# Designing an antibody against an anti-sigma factor antagonist

The target, an anti-sigma factor antagonist from Actinomycetes: MSPLPIGSGTLREVDVPHDADPGDSAGPAAVPHCAVAESQLGDVRVLTVAGTVDVLTAPQLKAAIAAAAGSSPTAIVVDLTAVEFLASTGMGVLVEAHGQLAPAVRLVVVADGPATSRPLKLVGIANIIDLFSTLDEAVADITG

The starting antibody Fv, numbered sequentially along each chain: VH: QVQLQQSGAELVRPGTSVKISCKASGYTNTNSLIGWVKQRPGHGLEWIGDIDLGDGDTNYNEKFKGKATLTADTSSSTAYMQLSSLTSEDSAVYFCATPYGGEEYWGQGTTLTVSS VL: DIQMTQSSSSFSVSLGDRTTITCKASEDIGTYYAWFQQKPGNAPRLLISGLFPSQTGVPSRFSGSGSGKDYTLSITSLQTEDVATYYCQQSSKTTWTFGGGTKLEIK

The site spans the target's largely helical stretches from S88 to V95 and R118 to I128, plus loop residues P114 and L131. It offers two positive charges, R118 and K121, beside hydrophobic side chains such as M91, L122 and V123. All structures and binding outcomes here are computed, not measured.

## The hydrophobic patch and R118

Do heavy-chain L to G at position 33, light-chain Y to N at 32 and light-chain L to R at 51 improve, impair or maintain binding? They likely impair it severely. The old side chains lie against target residues including M91, L122 and V123, and the candidate has no reliable pose. Removing so much hydrophobic surface may explain this, though no single edit can be blamed.

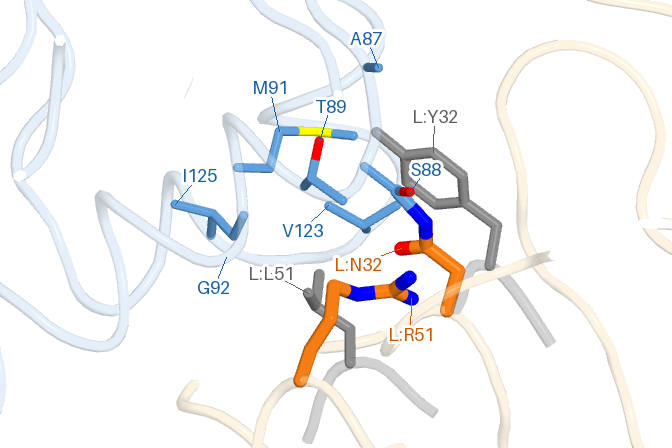
Light-chain L to R at 51 and Y to N at 32 near target S88, M91 and V123, with old side chains gray, new ones orange and target residues blue. Here and below, any dashes link polar atoms that lie close in one sampled model; only those that persist from model to model count as bonds in the text.

Does heavy-chain D to G at position 50 hold the target more tightly? Seemingly not; its predicted grip loosens drastically. D50 forms a salt bridge with target R118, which glycine cannot do. No convincing pose remains, suggesting that this charge pair anchors the interface.

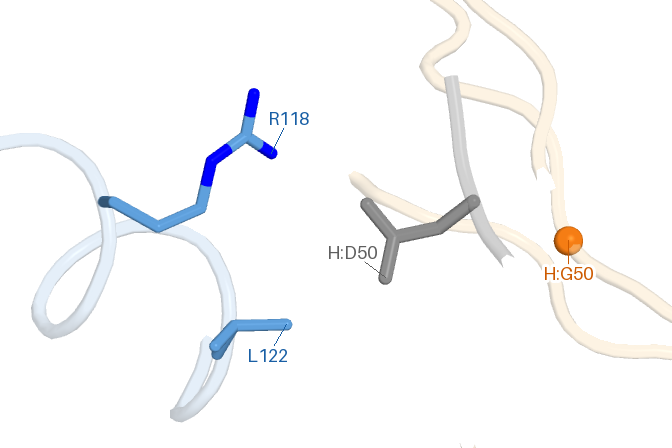
Heavy-chain D to G at 50, with target R118 and L122.

Would heavy-chain L to I at position 33 help or hurt? Neither, really, the prediction says. Leucine touches target K121 and L122, while isoleucine, equally hydrophobic but differently branched, keeps only K121. The starting design remains the best design so far.

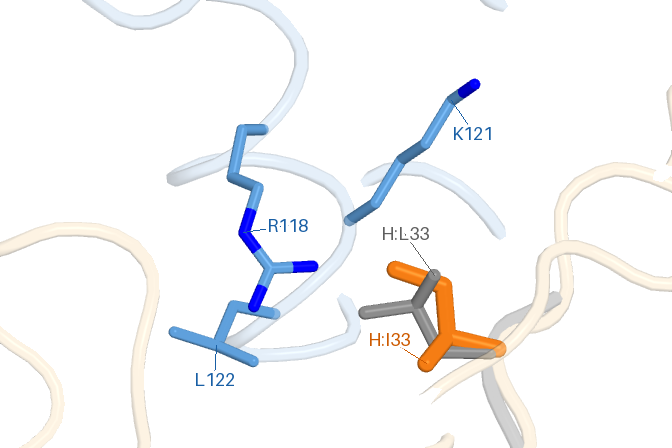
Heavy-chain L to I at 33, with target R118, K121 and L122.

## The rim and the charged face

Is binding improved, impaired or maintained by heavy-chain N to S at position 29, heavy-chain T to K at 30 and light-chain T to N at 94? Likely improved. Light-chain N94 keeps threonine's contacts with target R118, reaches P119 and hydrogen-bonds to the P114 backbone. Heavy-chain S29 settles against target N127, while K30 only grazes target F132. The credit cannot be divided, and all three edits carry forward.

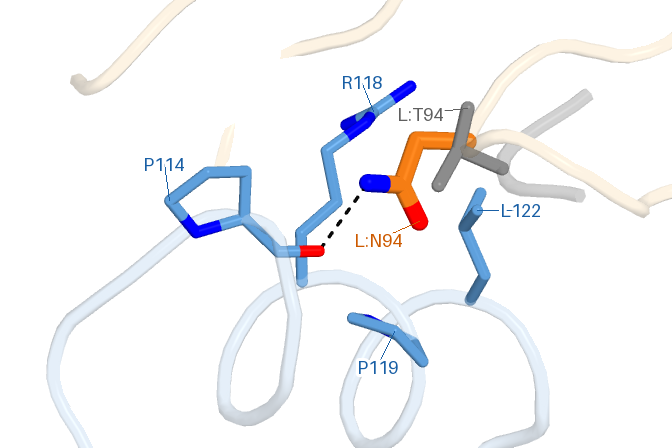
Light-chain T to N at 94, with target P114, R118 and P119.

Does a candidate with heavy-chain L to I at position 33, D to I at 50 and G to I at 101 grip more tightly? Seemingly not; its modelled hold is far weaker. I33 again misses target L122. I50 touches it but gives up the R118 salt bridge, although heavy-chain D52 and D57 now pair with that arginine. I101 trades backbone hydrogen bonds to target G124 and N127 for packing. Added hydrophobic contact apparently cannot replace these polar links.

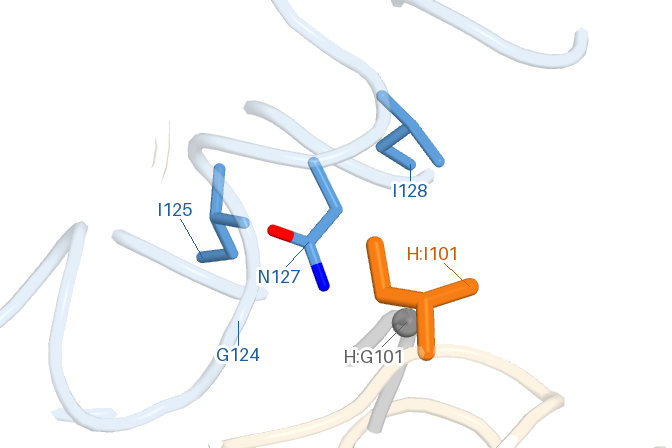
Heavy-chain G to I at 101, with target G124, I125, N127 and I128.

Would heavy-chain D to A at position 55, with light-chain S to G at 91, help or hurt? It is predicted to hurt badly. Alanine loses the salt bridge to target K121, and the pose shifts. Light-chain position 91 only brushes target L122 either way, so the lost charge is a plausible but unproven cause.

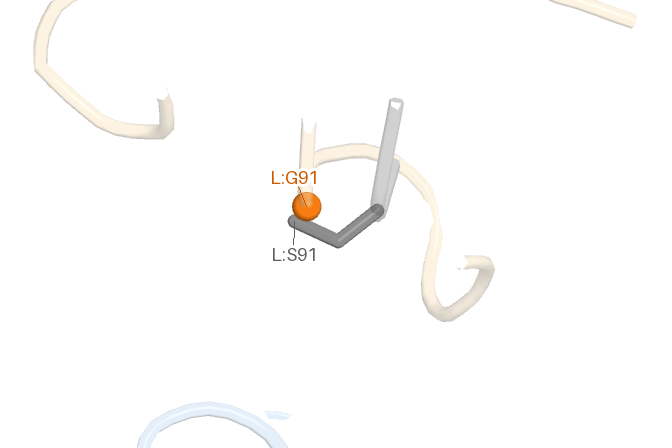
Light-chain S to G at 91, with no target residue close enough to draw.

What does light-chain N to F at position 94 do to binding? It likely impairs it. Phenylalanine retains the contacts with target R118 but loses P119 and the hydrogen bond to P114. A compact polar side chain seems to fit better here than a ring.

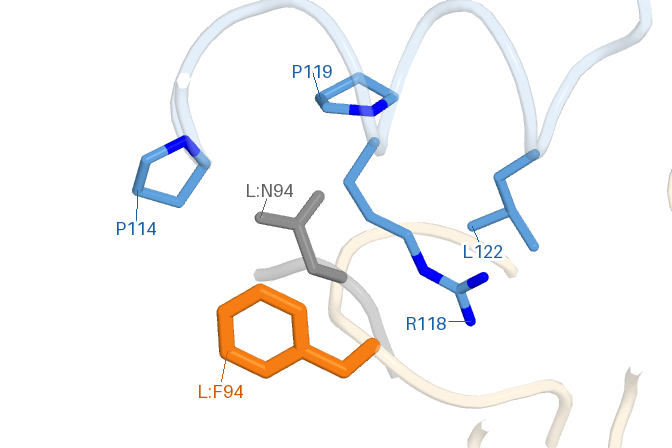
Light-chain N to F at 94, with target P114, R118 and P119.

## Around G124 and N127

Does heavy-chain S to V at position 29 tighten the hold? Seemingly not; the predicted grip stays similar. The pose shifts, and valine lacks serine's contact with target N127, so that contact probably matters little. Serine stays.

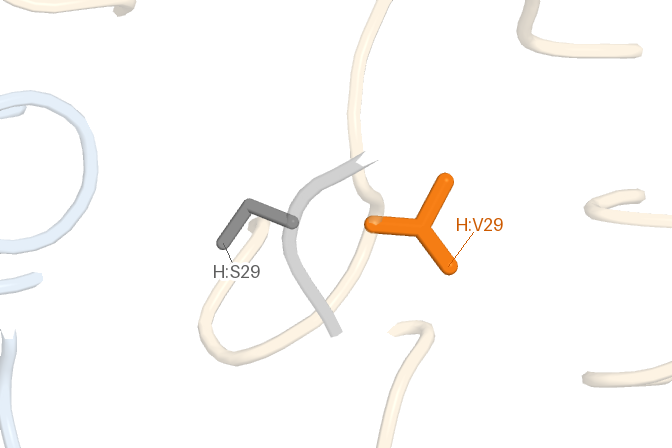
Heavy-chain S to V at 29, with the old binder laid onto the new pose and no target residue close enough to draw.

Would heavy-chain S to N at position 32 and P to D at 99 help or hurt? They are expected to hurt greatly. Position 32 just skims target N127 before and after. D99 leaves proline's partners, target L122 and V123, for G124. The pose moves and heavy-chain G101 loses its backbone bond to G124, perhaps because proline's rigidity shapes this loop.

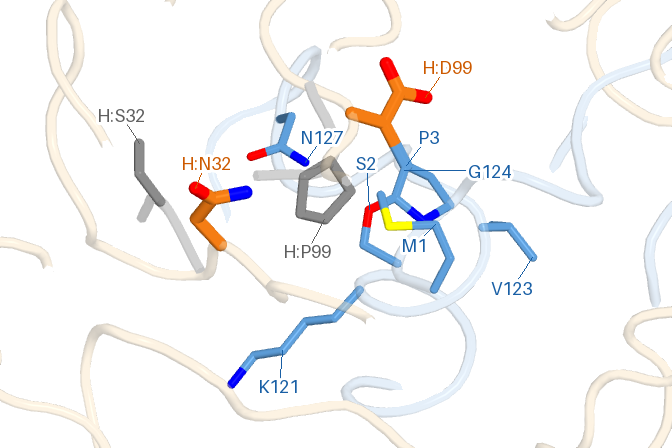
Heavy-chain P to D at 99 and S to N at 32, near target V123, G124 and N127.

How does binding fare with heavy-chain D to E at position 52, heavy-chain Y to Q at 100 and light-chain F to V at 52? It likely weakens. E52 preserves the salt bridge to target K121, and Q100 adds a hydrogen bond to target N127. Light-chain V52 moves from target I125 to V123. Losing two aromatic rings may outweigh the new bond.

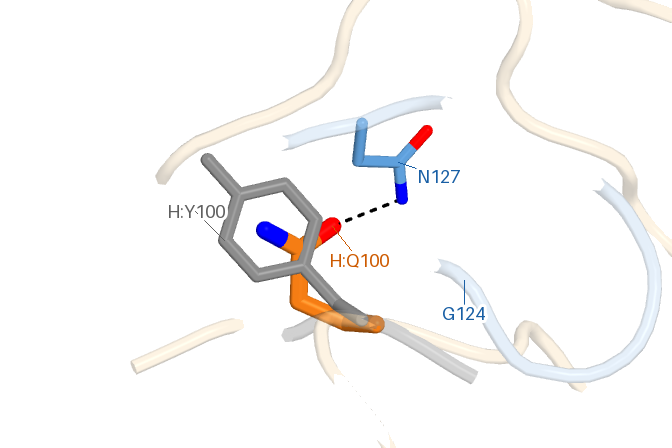
Heavy-chain Y to Q at 100, with target G124 and N127.

Does the candidate with heavy-chain L to F at position 33, heavy-chain G to D at 101 and light-chain N to Y at 94 hold on more tightly? Seemingly not; its computed grip loosens sharply, with no dependable pose. The old residues meet target L122, G124 and R118, respectively. Every replacement is larger, so crowding is possible.

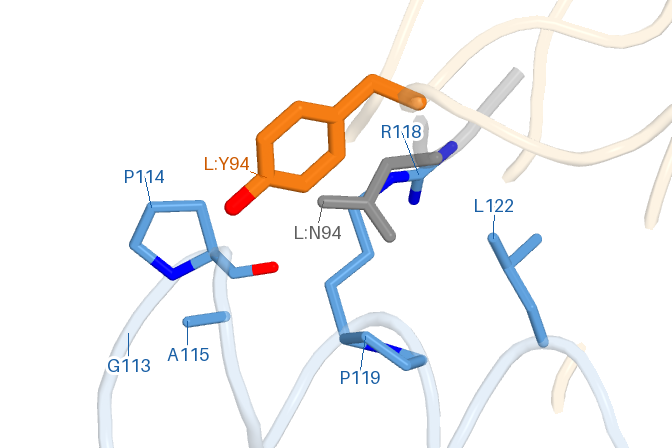
Light-chain N to Y at 94, laid onto the earlier design's pose, near target P114, R118 and P119.

## The S88 helix and its neighbours

Would light-chain Y to L at position 32 help or hurt? Help, by prediction, and the edit is kept. Tyrosine hydrogen-bonds to the backbone of target L86 and touches M91; leucine gives up that bond and rests on both S88 and M91. Light-chain T31 gains a backbone bond to S88, suggesting that the smaller hydrophobic residue seats the loop better.

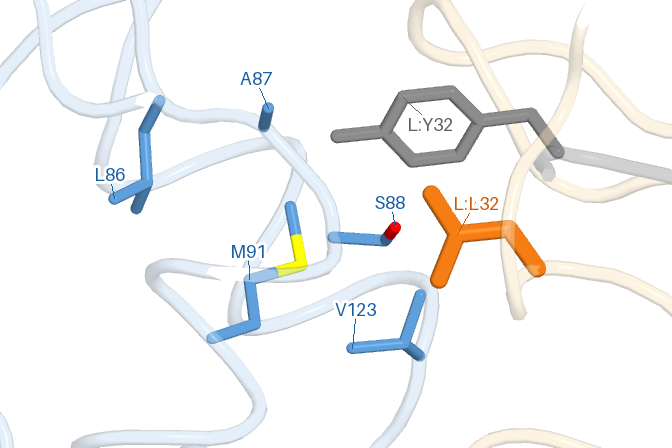
Light-chain Y to L at 32, with target L86, S88 and M91.

Do heavy-chain D to F at position 52 and P to H at 99 improve, impair or maintain binding? They likely impair it. F52 lies against target K121 and A126 without a salt bridge, though heavy-chain D57 takes up that pairing. H99 exchanges target L122 for G124 and N127, and heavy-chain L33 also loses L122. Leaving that leucine less covered may contribute.

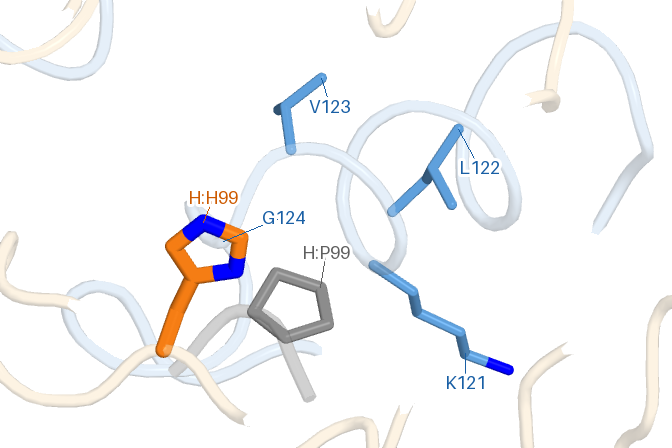
Heavy-chain P to H at 99, with target L122, V123 and G124.

Does heavy-chain Y to F at position 100, with light-chain T to L at 31, give a tighter hold? Seemingly yes, as modelled, and both edits are kept. F100 stays on target N127 and reaches I128. L31 keeps the backbone bond to target S88 and adds packing there, while light-chain L51 gains target V95. Extra nonpolar contact may explain the gain, which comes despite light-chain N94 losing its bond to target P114.

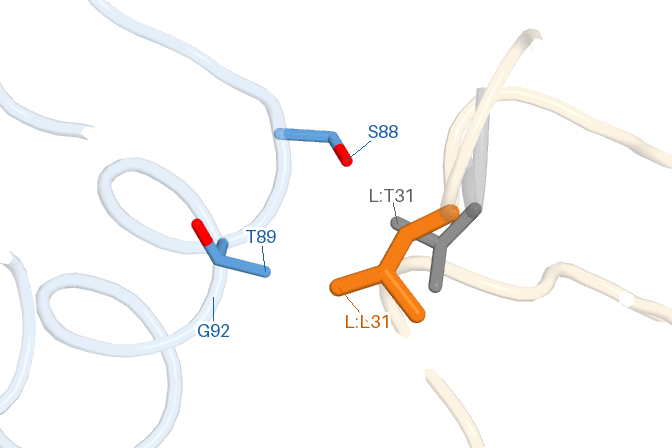
Light-chain T to L at 31, with target S88, T89 and G92.

## What the target wants

The best design overall carries heavy-chain S29, K30 and F100 with light-chain L31, L32 and N94. It has a confidently modelled interface and is predicted to bind far better than the start.

Its sequence: VH: QVQLQQSGAELVRPGTSVKISCKASGYTSKNSLIGWVKQRPGHGLEWIGDIDLGDGDTNYNEKFKGKATLTADTSSSTAYMQLSSLTSEDSAVYFCATPFGGEEYWGQGTTLTVSS VL: DIQMTQSSSSFSVSLGDRTTITCKASEDIGLLYAWFQQKPGNAPRLLISGLFPSQTGVPSRFSGSGSGKDYTLSITSLQTEDVATYYCQQSSKNTWTFGGGTKLEIK

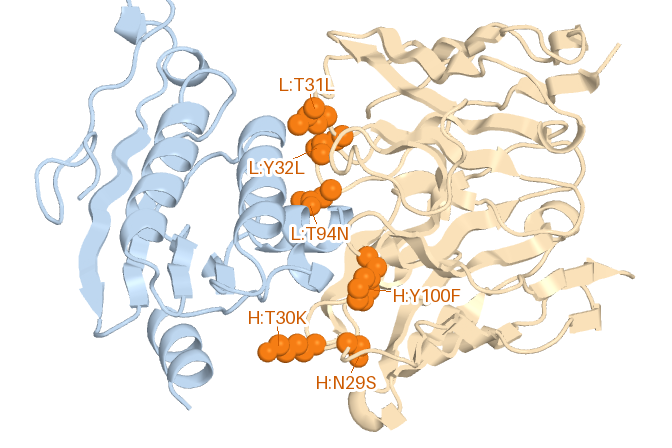
The final complex, with the target pale blue, the binder pale orange and side chains that differ from the start as orange spheres.

The predictions favor acidic heavy-chain residues facing target R118 and K121, most clearly D50, with D52 and D55 supported only by combined edits. They favor leucine or isoleucine at heavy-chain 33, and keeping heavy-chain P99 and G101 where the loop meets the target around G124 and N127.

Elsewhere they favor hydrophobic side chains: light-chain L31 and L32 against target S88, light-chain L51 and F52 over target V95 and I125, and heavy-chain F100 beside target I128. Light-chain 94 prefers a compact polar residue near target R118.

Avoid removing the acids, enlarging heavy-chain 101 or placing a ring at light-chain 94. An extra hydrogen bond does not guarantee better predicted binding.